The target is the SWIM-type domain-containing protein.

Target sequence: MGLKDYTDTKNGPQLAVLKHAVIGDRIGEVKIEKGFLKFKGTMTDKHTKEVHHCTMAGCDCEDYKKNKLPCVHMYKLALEYGMYKDIQKRGFAGKLAGLSDEAFAYFESAMYGGYYDKERDIEDGSWEKITQKIKSELSREGLLEFHRGYFVFTNHVQNEIIGYILATFSDPRSIERRKNQ

Starting minibinder: MKKSERRLVRRLADQVIEELADVPPDDFLDQRNKAVDLVIERAKKRGVTAPREIGLKLVNAAIYTYVRDNY

Computed backbone of the complex, before any changes:
Amino acid sequence: MGLKDYTDTKNGPQLAVLKHAVIGDRIGEVKIEKGFLKFKGTMTDKHTKEVHHCTMAGCDCEDYKKNKLPCVHMYKLALEYGMYKDIQKRGFAGKLAGLSDEAFAYFESAMYGGYYDKERDIEDGSWEKITQKIKSELSREGLLEFHRGYFVFTNHVQNEIIGYILATFSDPRSIERRKNQ
Amino acid sequence: MKKSERRLVRRLADQVIEELADVPPDDFLDQRNKAVDLVIERAKKRGVTAPREIGLKLVNAAIYTYVRDNY
């Protein structure tokens, strides 16, 4: 189960499952393990009456075991941790998918490296050469703000940082880069 | 900032994120900002003054790698 499966809501059947999680018509008692970055919980399914143990990586329910795609319980867990706040606004995965490959690579490197050095802009040398075209693209999309000698993530990205981490991690270009490392 | 100092601050960010991963926050963004404050404080105890912008970027990177490695 990859994080991209959460962000691909254009898949009609998966959108229906997400809608059921939003409505909560299948979800009974929910117990979320509280934690800054621990995405675990238990949920009662009103349909089956069973209690399921759920993470963002999987669920013990029969739907997940059979389909290996996010079930209603996994979507509910993701909602509890703030995913899909912008679902009506196209989601973060769609925004990143629209970036040129070079702009995406720069954005991902900025997220991974956390680099600030006006002479390099990026922690490792593979991102040394950023053109004004790429700067304009990232700025126009509301992702980075470029200043004299440095850049910052926009307030939007910082406020939605978990969503952008998930969308970045799930992008096919990020997956391919990690396979080739 | 020297590369060795930045590597120290990144290592501190990784440690702080691991320590805070299980700590319940009232607000996600506030907890992230507390992580930044803690990293800056620990860096200072080791003789490194980290600009807040650098601390923030390295904490965000530590969150990214934590999510990558645990999900």
């Amino acid at each position: 189960m990859g994080l991209k499966d959460y962000t691909d809501t254009k898949n009609g059947p998966q959108l229906a499952v997400l809608k059921h999680a939003v409505i909560g018509d299948r979800i009974g008692e929910v117990k979320i393990e509280k934690g800054f970055l621990k995405f675990k919980g238990t949920m009662t399914d009103k349909h089956t009456k069973e209690v399921h143990h759920c993470t963002m990586a999987g669920c013990d329910c029969e739907d997940y075991k059979k389909n290996k795609l996010p079930c209603v319980h996994m979507y509910k867990l993701a909602l509890e941790y703030g995913m899909y706040k912008d679902i009506q606004k196209r989601g973060f995965a769609g925004k990143l998918a629209g970036l040129s490959d070079e702009a995406f690579a720069y954005f991902e490197s900025a997220m991974y490296g956390g680099y600030y050095d006006k002479e390099r802009d990026i922690e490792d040398g593979s991102w040394e050469k950023i053109t004004q075209k790429i700067k304009s693209e990232l700025s126009r999309e509301g992702l980075l703000e470029f200043h004299r000698g440095y850049f910052v993530f926009t307030n939007h990205v910082q406020n939605e940082i978990i969503g952008y981490i998930l969308a970045t991690f799930s992008d096919p270009r990020s997956i391919e880069r990690r396979k080739n490392q | 900032m020297k590369k060795s100092e930045r590597r120290l601050v990144r290592r501190l960010a990784d440690q702080v994120i691991e320590e805070l991963a299980d700590v319940p926050p009232d607000d996600f963004l506030d907890q992230r900002n507390k992580a930044v404050d803690l990293v800056i404080e620990r860096a200072k105890k080791r003789g490194v003054t980290a600009p807040r912008e650098i601390g923030l970027k390295l904490v965000n990177a530590a969150i990214y790698t934590y999510v990558r490695d645990n999900y």

All structures and binding effects described here were computed, not measured.

## L20→W, A61→F and Y66→W

Binder L20 grazed target F36, while A61 and Y66, on helix 3, met target Y112 and L37. In predicted binding, the variant was a step backward from the starting design. It could not be placed reliably; the added bulk may have crowded the interface.

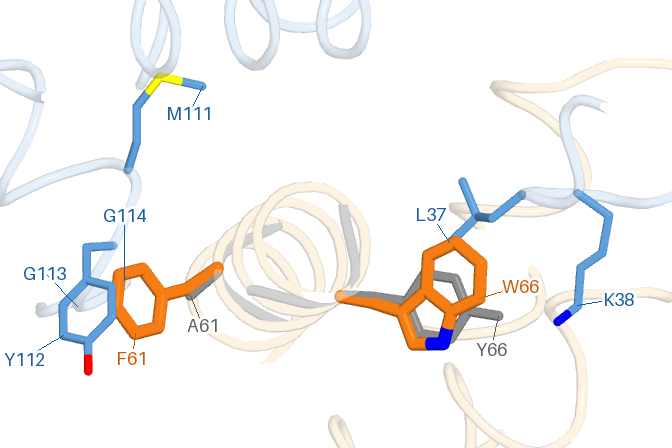
A61→F and Y66→W overlaid on the earlier pose near target Y112 and L37, with old side chains gray, new ones orange and target residues blue. Throughout, dashed lines are the polar contacts of just the one model drawn; the description keeps to bonds found in a majority of the models.

## R68→L

Binder R68, late in helix 3, lay against target Y112 and F169. With R68→L, the modelled binder held the target less firmly. Its pose was uncertain, leaving the loss unexplained.

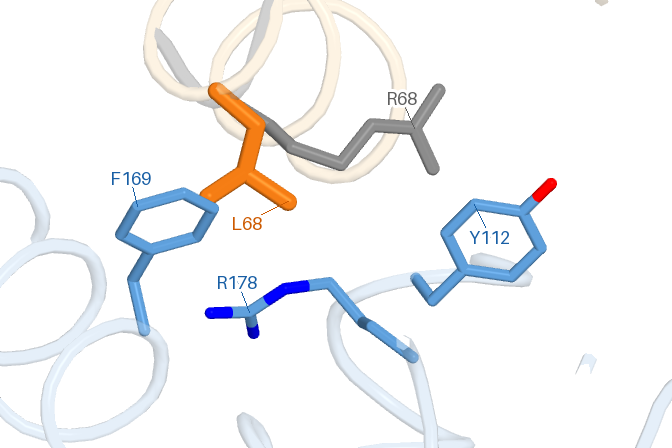
R68→L overlaid on the earlier pose, beside target Y112, F169 and R178.

## D22→E

Binder loop residue D22 formed a salt bridge with target K38. Predicted affinity probably diminished with D22→E. No dependable pose emerged; the charge was preserved, so the extra length may have suited the bridge poorly.

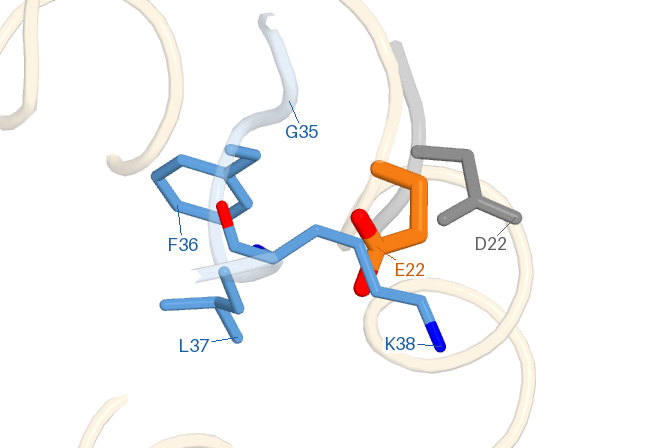
D22→E overlaid on the earlier pose, beside target F36, L37 and K38.

## L56→N and Y64→W

On binder helix 3, L56 touched target Q158, and Y64 hydrogen-bonded to target E108 amid M111, Y112, I165 and T168. Per the model, the pair lowered affinity. Placement was unreliable, though tryptophan's lack of a hydroxyl for E108 may have contributed.

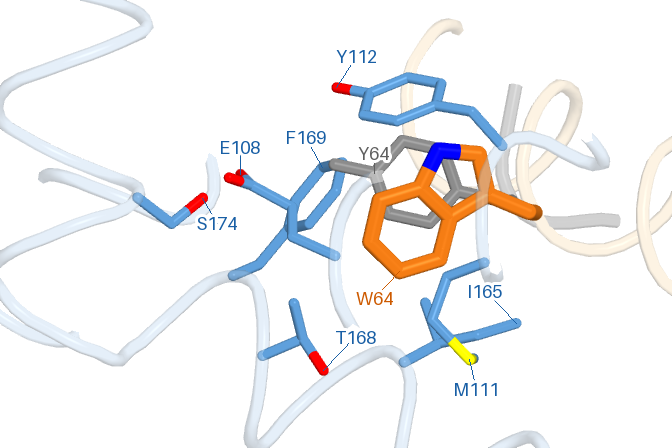
Y64→W among target E108, M111, Y112 and I165.

## R10→N and L56→K

R10, on binder helix 1, hydrogen-bonded to the backbone of target Y112, and L56 touched target Q158. These edits decreased the binder's computed affinity and left its position unresolved. Asparagine may be too short to reach that backbone, but neither edit was tested alone.

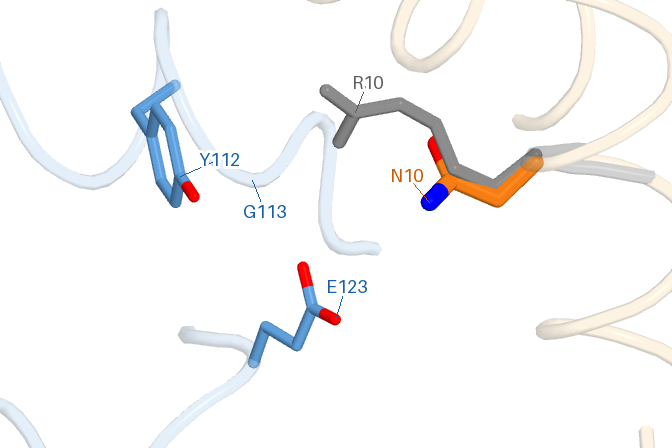
R10→N overlaid on the earlier pose, near target Y112 and G113.

## K57→Q and R68→L

Binder K57, on helix 3, contacted target G114 and Y115 and hydrogen-bonded to the F151 backbone; R68 met target Y112 and F169. In predicted binding, the pair improved on the starting design and was carried forward.

Q57 lay against target V152 and F153 and hydrogen-bonded to Q158, as binder N60 now did too. L68 kept its aromatic neighbours, while binder Y64 lost its bond to target E108. Since R68→L alone had fared worse, glutamine apparently made the difference, perhaps because a neutral amide is easier to bury than a charge.

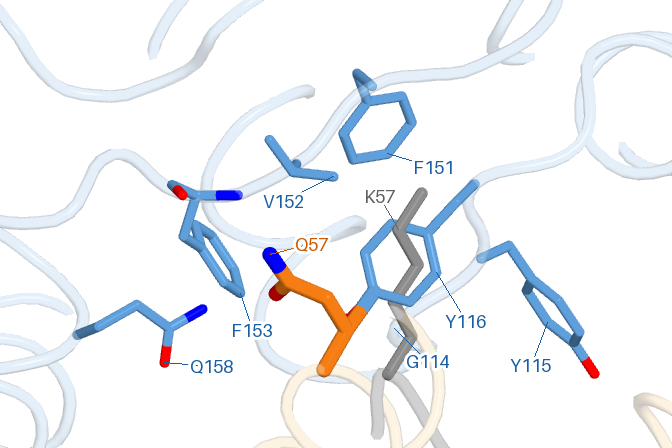
K57→Q beside target Y115, V152, F153 and Q158.

## L29→I and I54→V

L29, on binder helix 2, touched target N159; I54, on helix 3, had no consistent partner. With both edits, the modelled binder held the target less firmly than the best design so far. No trustworthy pose explained this, though β-branched residues generally suit helices less well than leucine.

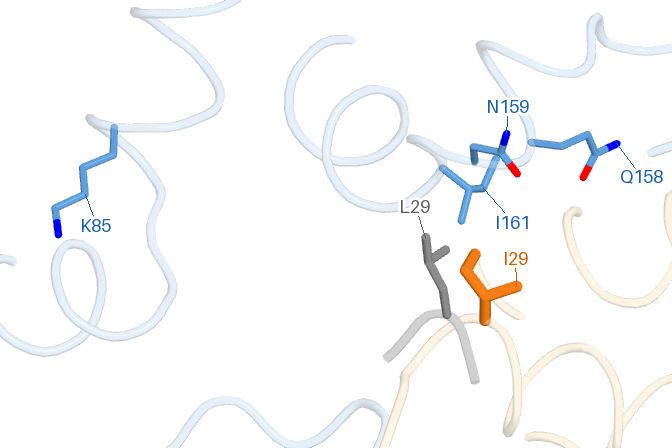
L29→I near target Q158, N159 and I161.

## Q57→R

Binder Q57 met target V152, F153 and Q158. Predicted affinity diminished sharply with Q57→R, and the pose became uncertain. Together with the lysine comparison, this suggested that long, positive side chains fit poorly here.

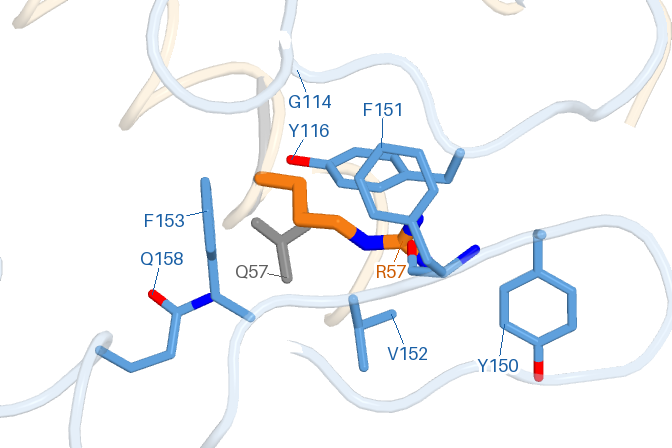
Q57→R overlaid on the earlier pose, near target V152, F153 and Q158.

## P25→V, F28→H and E53→D

Binder P25, in the loop, touched target G35 and F36. F28, on helix 2, met target F36, I161 and I162, and E53, on helix 3, met target V152. Per the model, the trio greatly boosted affinity, and all three were kept.

V25 made a backbone hydrogen bond with target K34, plausibly using the NH that proline lacks. H28 bonded to the backbone of target F36 and lay against F36 and Y81, while D53 bonded to target Y115. Binder R32 engaged target Q158 and I161, and Y64 regained its bond to E108. This variant alone could not apportion the credit.

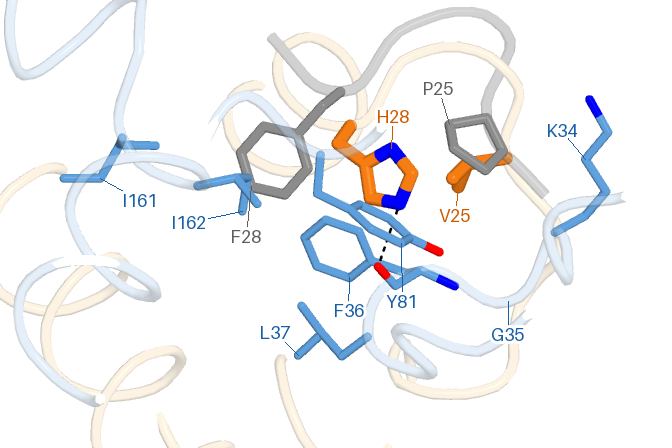
F28→H and P25→V around target K34, F36 and Y81.

## V25→F and H28→K

Binder V25 and H28 bonded to the target backbone at K34 and F36, respectively. Replacing them decreased computed affinity steeply. F25 touched target G35 and F36, and K28 met Y81 and I162, but both hydrogen bonds vanished, which likely loosened the grip on this target loop.

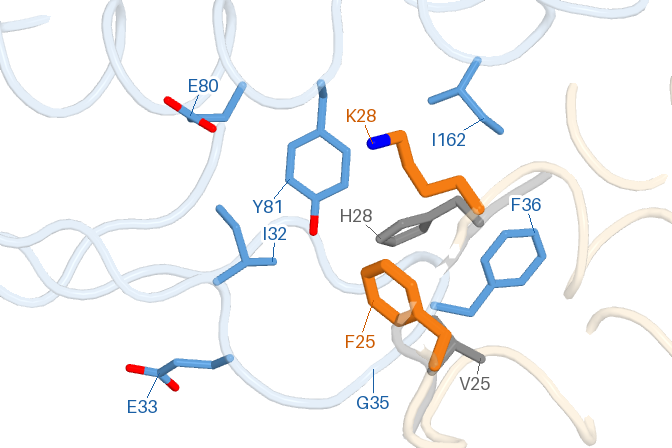
H28→K and V25→F near target G35, F36, Y81 and I162.

## H28→F

This edit restored the binder's original phenylalanine where H28 met target F36 and Y81. In predicted binding, it was a large step backward. F28 contacted target F36, I161 and I162 but could not bond to the backbone; binder R32 also lost target I161, and I63 lost F36. Isolated here, histidine seemed valuable for combining a flat ring with a hydrogen-bonding nitrogen.

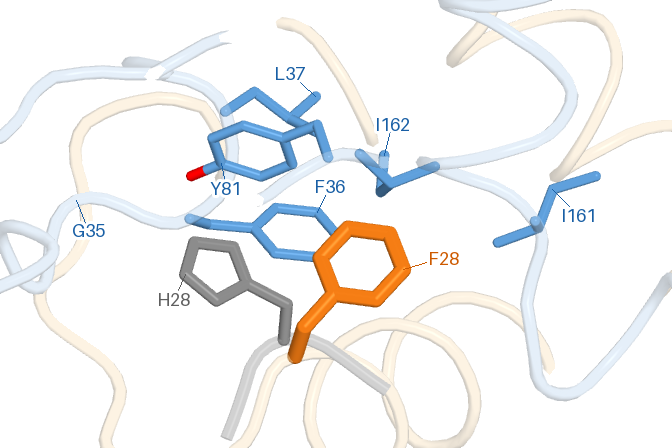
H28→F among target F36, Y81, I161 and I162.

## L20→A and L29→D

Binder L20, on helix 1, brushed target F36, and L29 rested on target N159. With these edits, the modelled binder held the target far less firmly. A20 still brushed F36, but D29 scarcely reached N159, and binder R32 and V67 lost target I161 and F39. Removing the leucines may have weakened the interface or the binder's own packing.

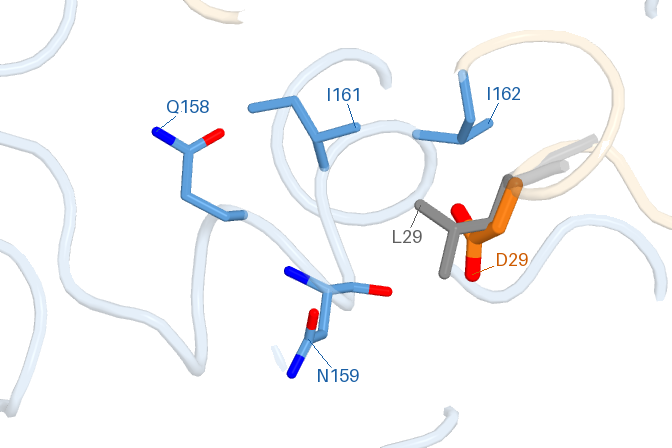
L29→D near target Q158, N159 and I161.

## H28→K, I54→V and N60→F

Binder H28 bonded to target F36, I54 now touched target Y115, and N60, on helix 3, bonded to target Q158 beside I161. Predicted affinity fell far below that of the best design so far. No reliable pose emerged; losing histidine might suffice, although F60 could not have kept asparagine's side-chain bond either.

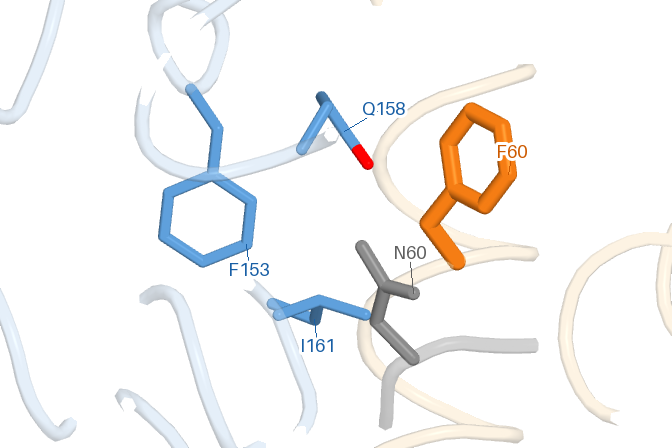
N60→F overlaid on the earlier pose, near target F153, Q158 and I161.

## H28→L, Q57→R and Y71→L

Binder H28 bonded to target F36, and Q57 now met target Y115 and the F151 backbone. Terminal Y71 bonded to the target L37 backbone and touched K38, F39 and F169. Per the model, these edits lowered affinity greatly. The replacements kept several neighbours but none of those hydrogen bonds, suggesting that packing alone was insufficient.

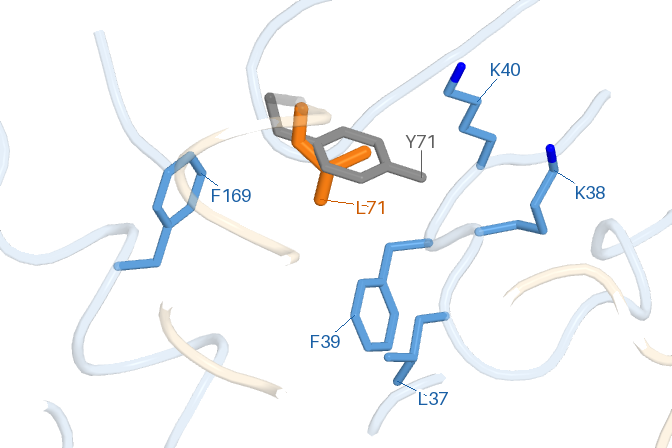
Y71→L beside target L37, F39 and F169.

## H28→F and L68→R

These reversions affected binder H28, at target F36 and Y81, and L68, at target Y112, F169 and R178. They decreased computed affinity markedly. F28 again lacked the backbone bond, R68 retained only F169, and binder Y64 lost its bond to target E108. Arginine might be repelled by R178, but H28→F alone had already been very costly.

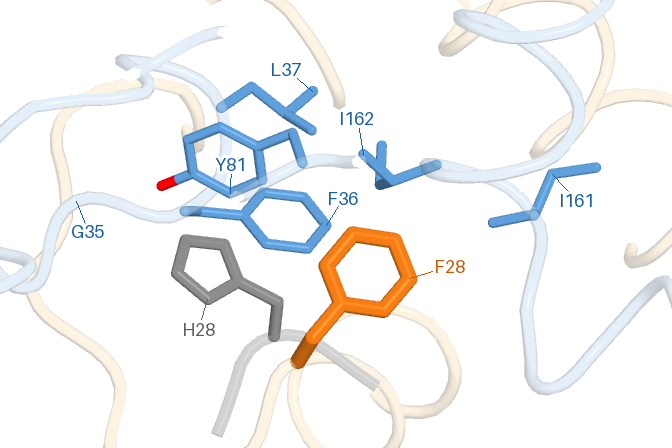
H28→F beside target F36, Y81 and I162.

## P24→E, V67→I and L68→E

Binder P24 skimmed target K34 and G35 from the loop; V67 met target F39 and F169, and L68 met Y112, F169 and R178. In predicted binding, the variant was roughly neither a gain nor a loss, and was not kept.

E24 touched target K34, and I67 kept valine's partners. E68 gave up target F169 but hydrogen-bonded to Y112 and formed a salt bridge with R177, perhaps trading nonpolar contact evenly for polar.

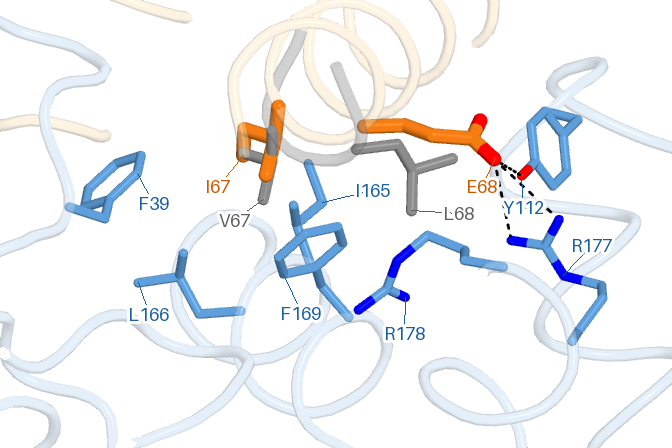
L68→E and V67→I near target F39, Y112, F169 and R177.

## Y71→W

Binder Y71 bonded to the target L37 backbone beside K38, F39 and F169. With Y71→W, the modelled binder held the target much less firmly. W71 kept the bond and F39, but exchanged K38 and F169 for target L3, M56 and L166. Binder V67 lost target F39, and Y64 its packing against E108, so the larger ring may have unseated the end of helix 3.

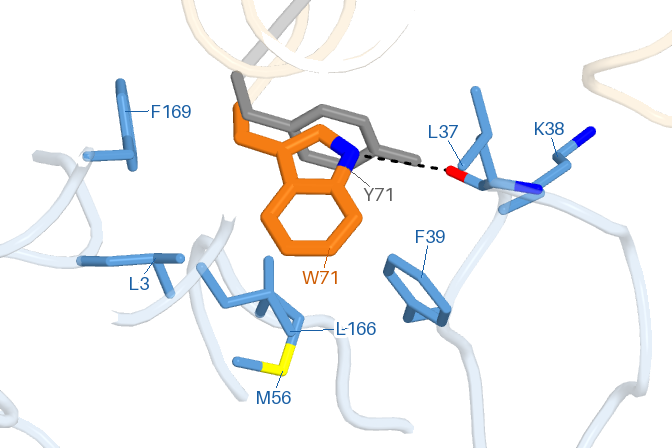
Y71→W among target L3, F39, M56 and L166.

## Q31→M

Binder Q31, on helix 2, rested against target F36. Predicted affinity improved with Q31→M, and the edit was kept. M31 had the same partner, and binder V67 lost target F39, so no new contact explained the gain. Methionine's flexible, nonpolar chain probably suited the aromatic ring better than an amide.

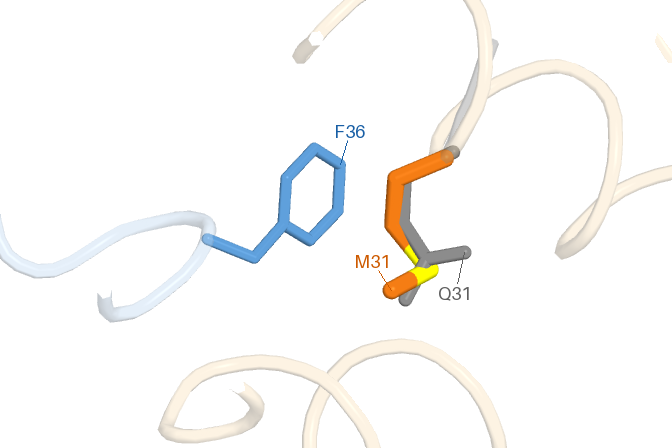
Q31→M beside target F36.

## The final design and the target's preferences

That last variant was the best overall, carrying P25→V, F28→H, Q31→M, E53→D, K57→Q and R68→L. Its modelled interface was confident, and its predicted binding far better than at the start.

Final sequence: MKKSERRLVRRLADQVIEELADVPVDDHLDMRNKAVDLVIERAKKRGVTAPRDIGLQLVNAAIYTYVLDNY

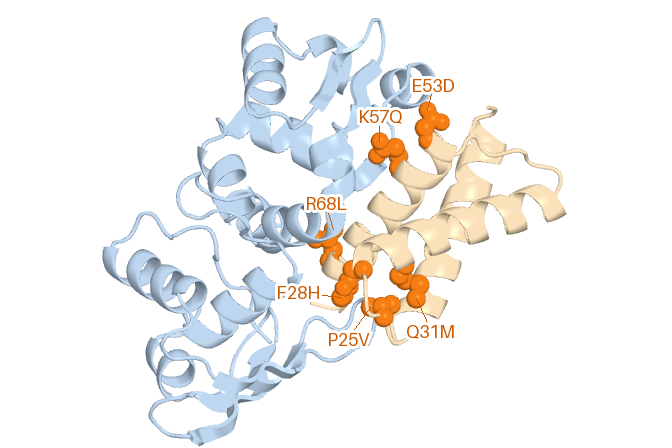
The final complex, with the target pale blue, the binder pale orange and the changed side chains as orange spheres.

The predictions favor a binder that grips the target's K34–K38 loop through backbone bonds from A21, V23 and V25, with aspartate at 22 opposite K38. Around target F36, the best-supported choices are histidine at binder position 28, for packing plus a hydrogen bond, and nonpolar methionine at 31.

Along binder helix 3, they favor neutral glutamine at 57 and tyrosine at 71. The final model also relies on binder R32 and N60 at target Q158, Y64 at E108, and hydrophobic I63 and V67 at I165, though these were never changed singly. Position 68 appears to accept leucine or, with accompanying edits, glutamate.

The predictions argue against phenylalanine at 28, long positive side chains at 57, tryptophan at 71 and probably glutamate at 22. Less directly, they discourage lysine or leucine at 28, added aromatic bulk along helix 3, and replacing the leucines at 20, 29 and 56.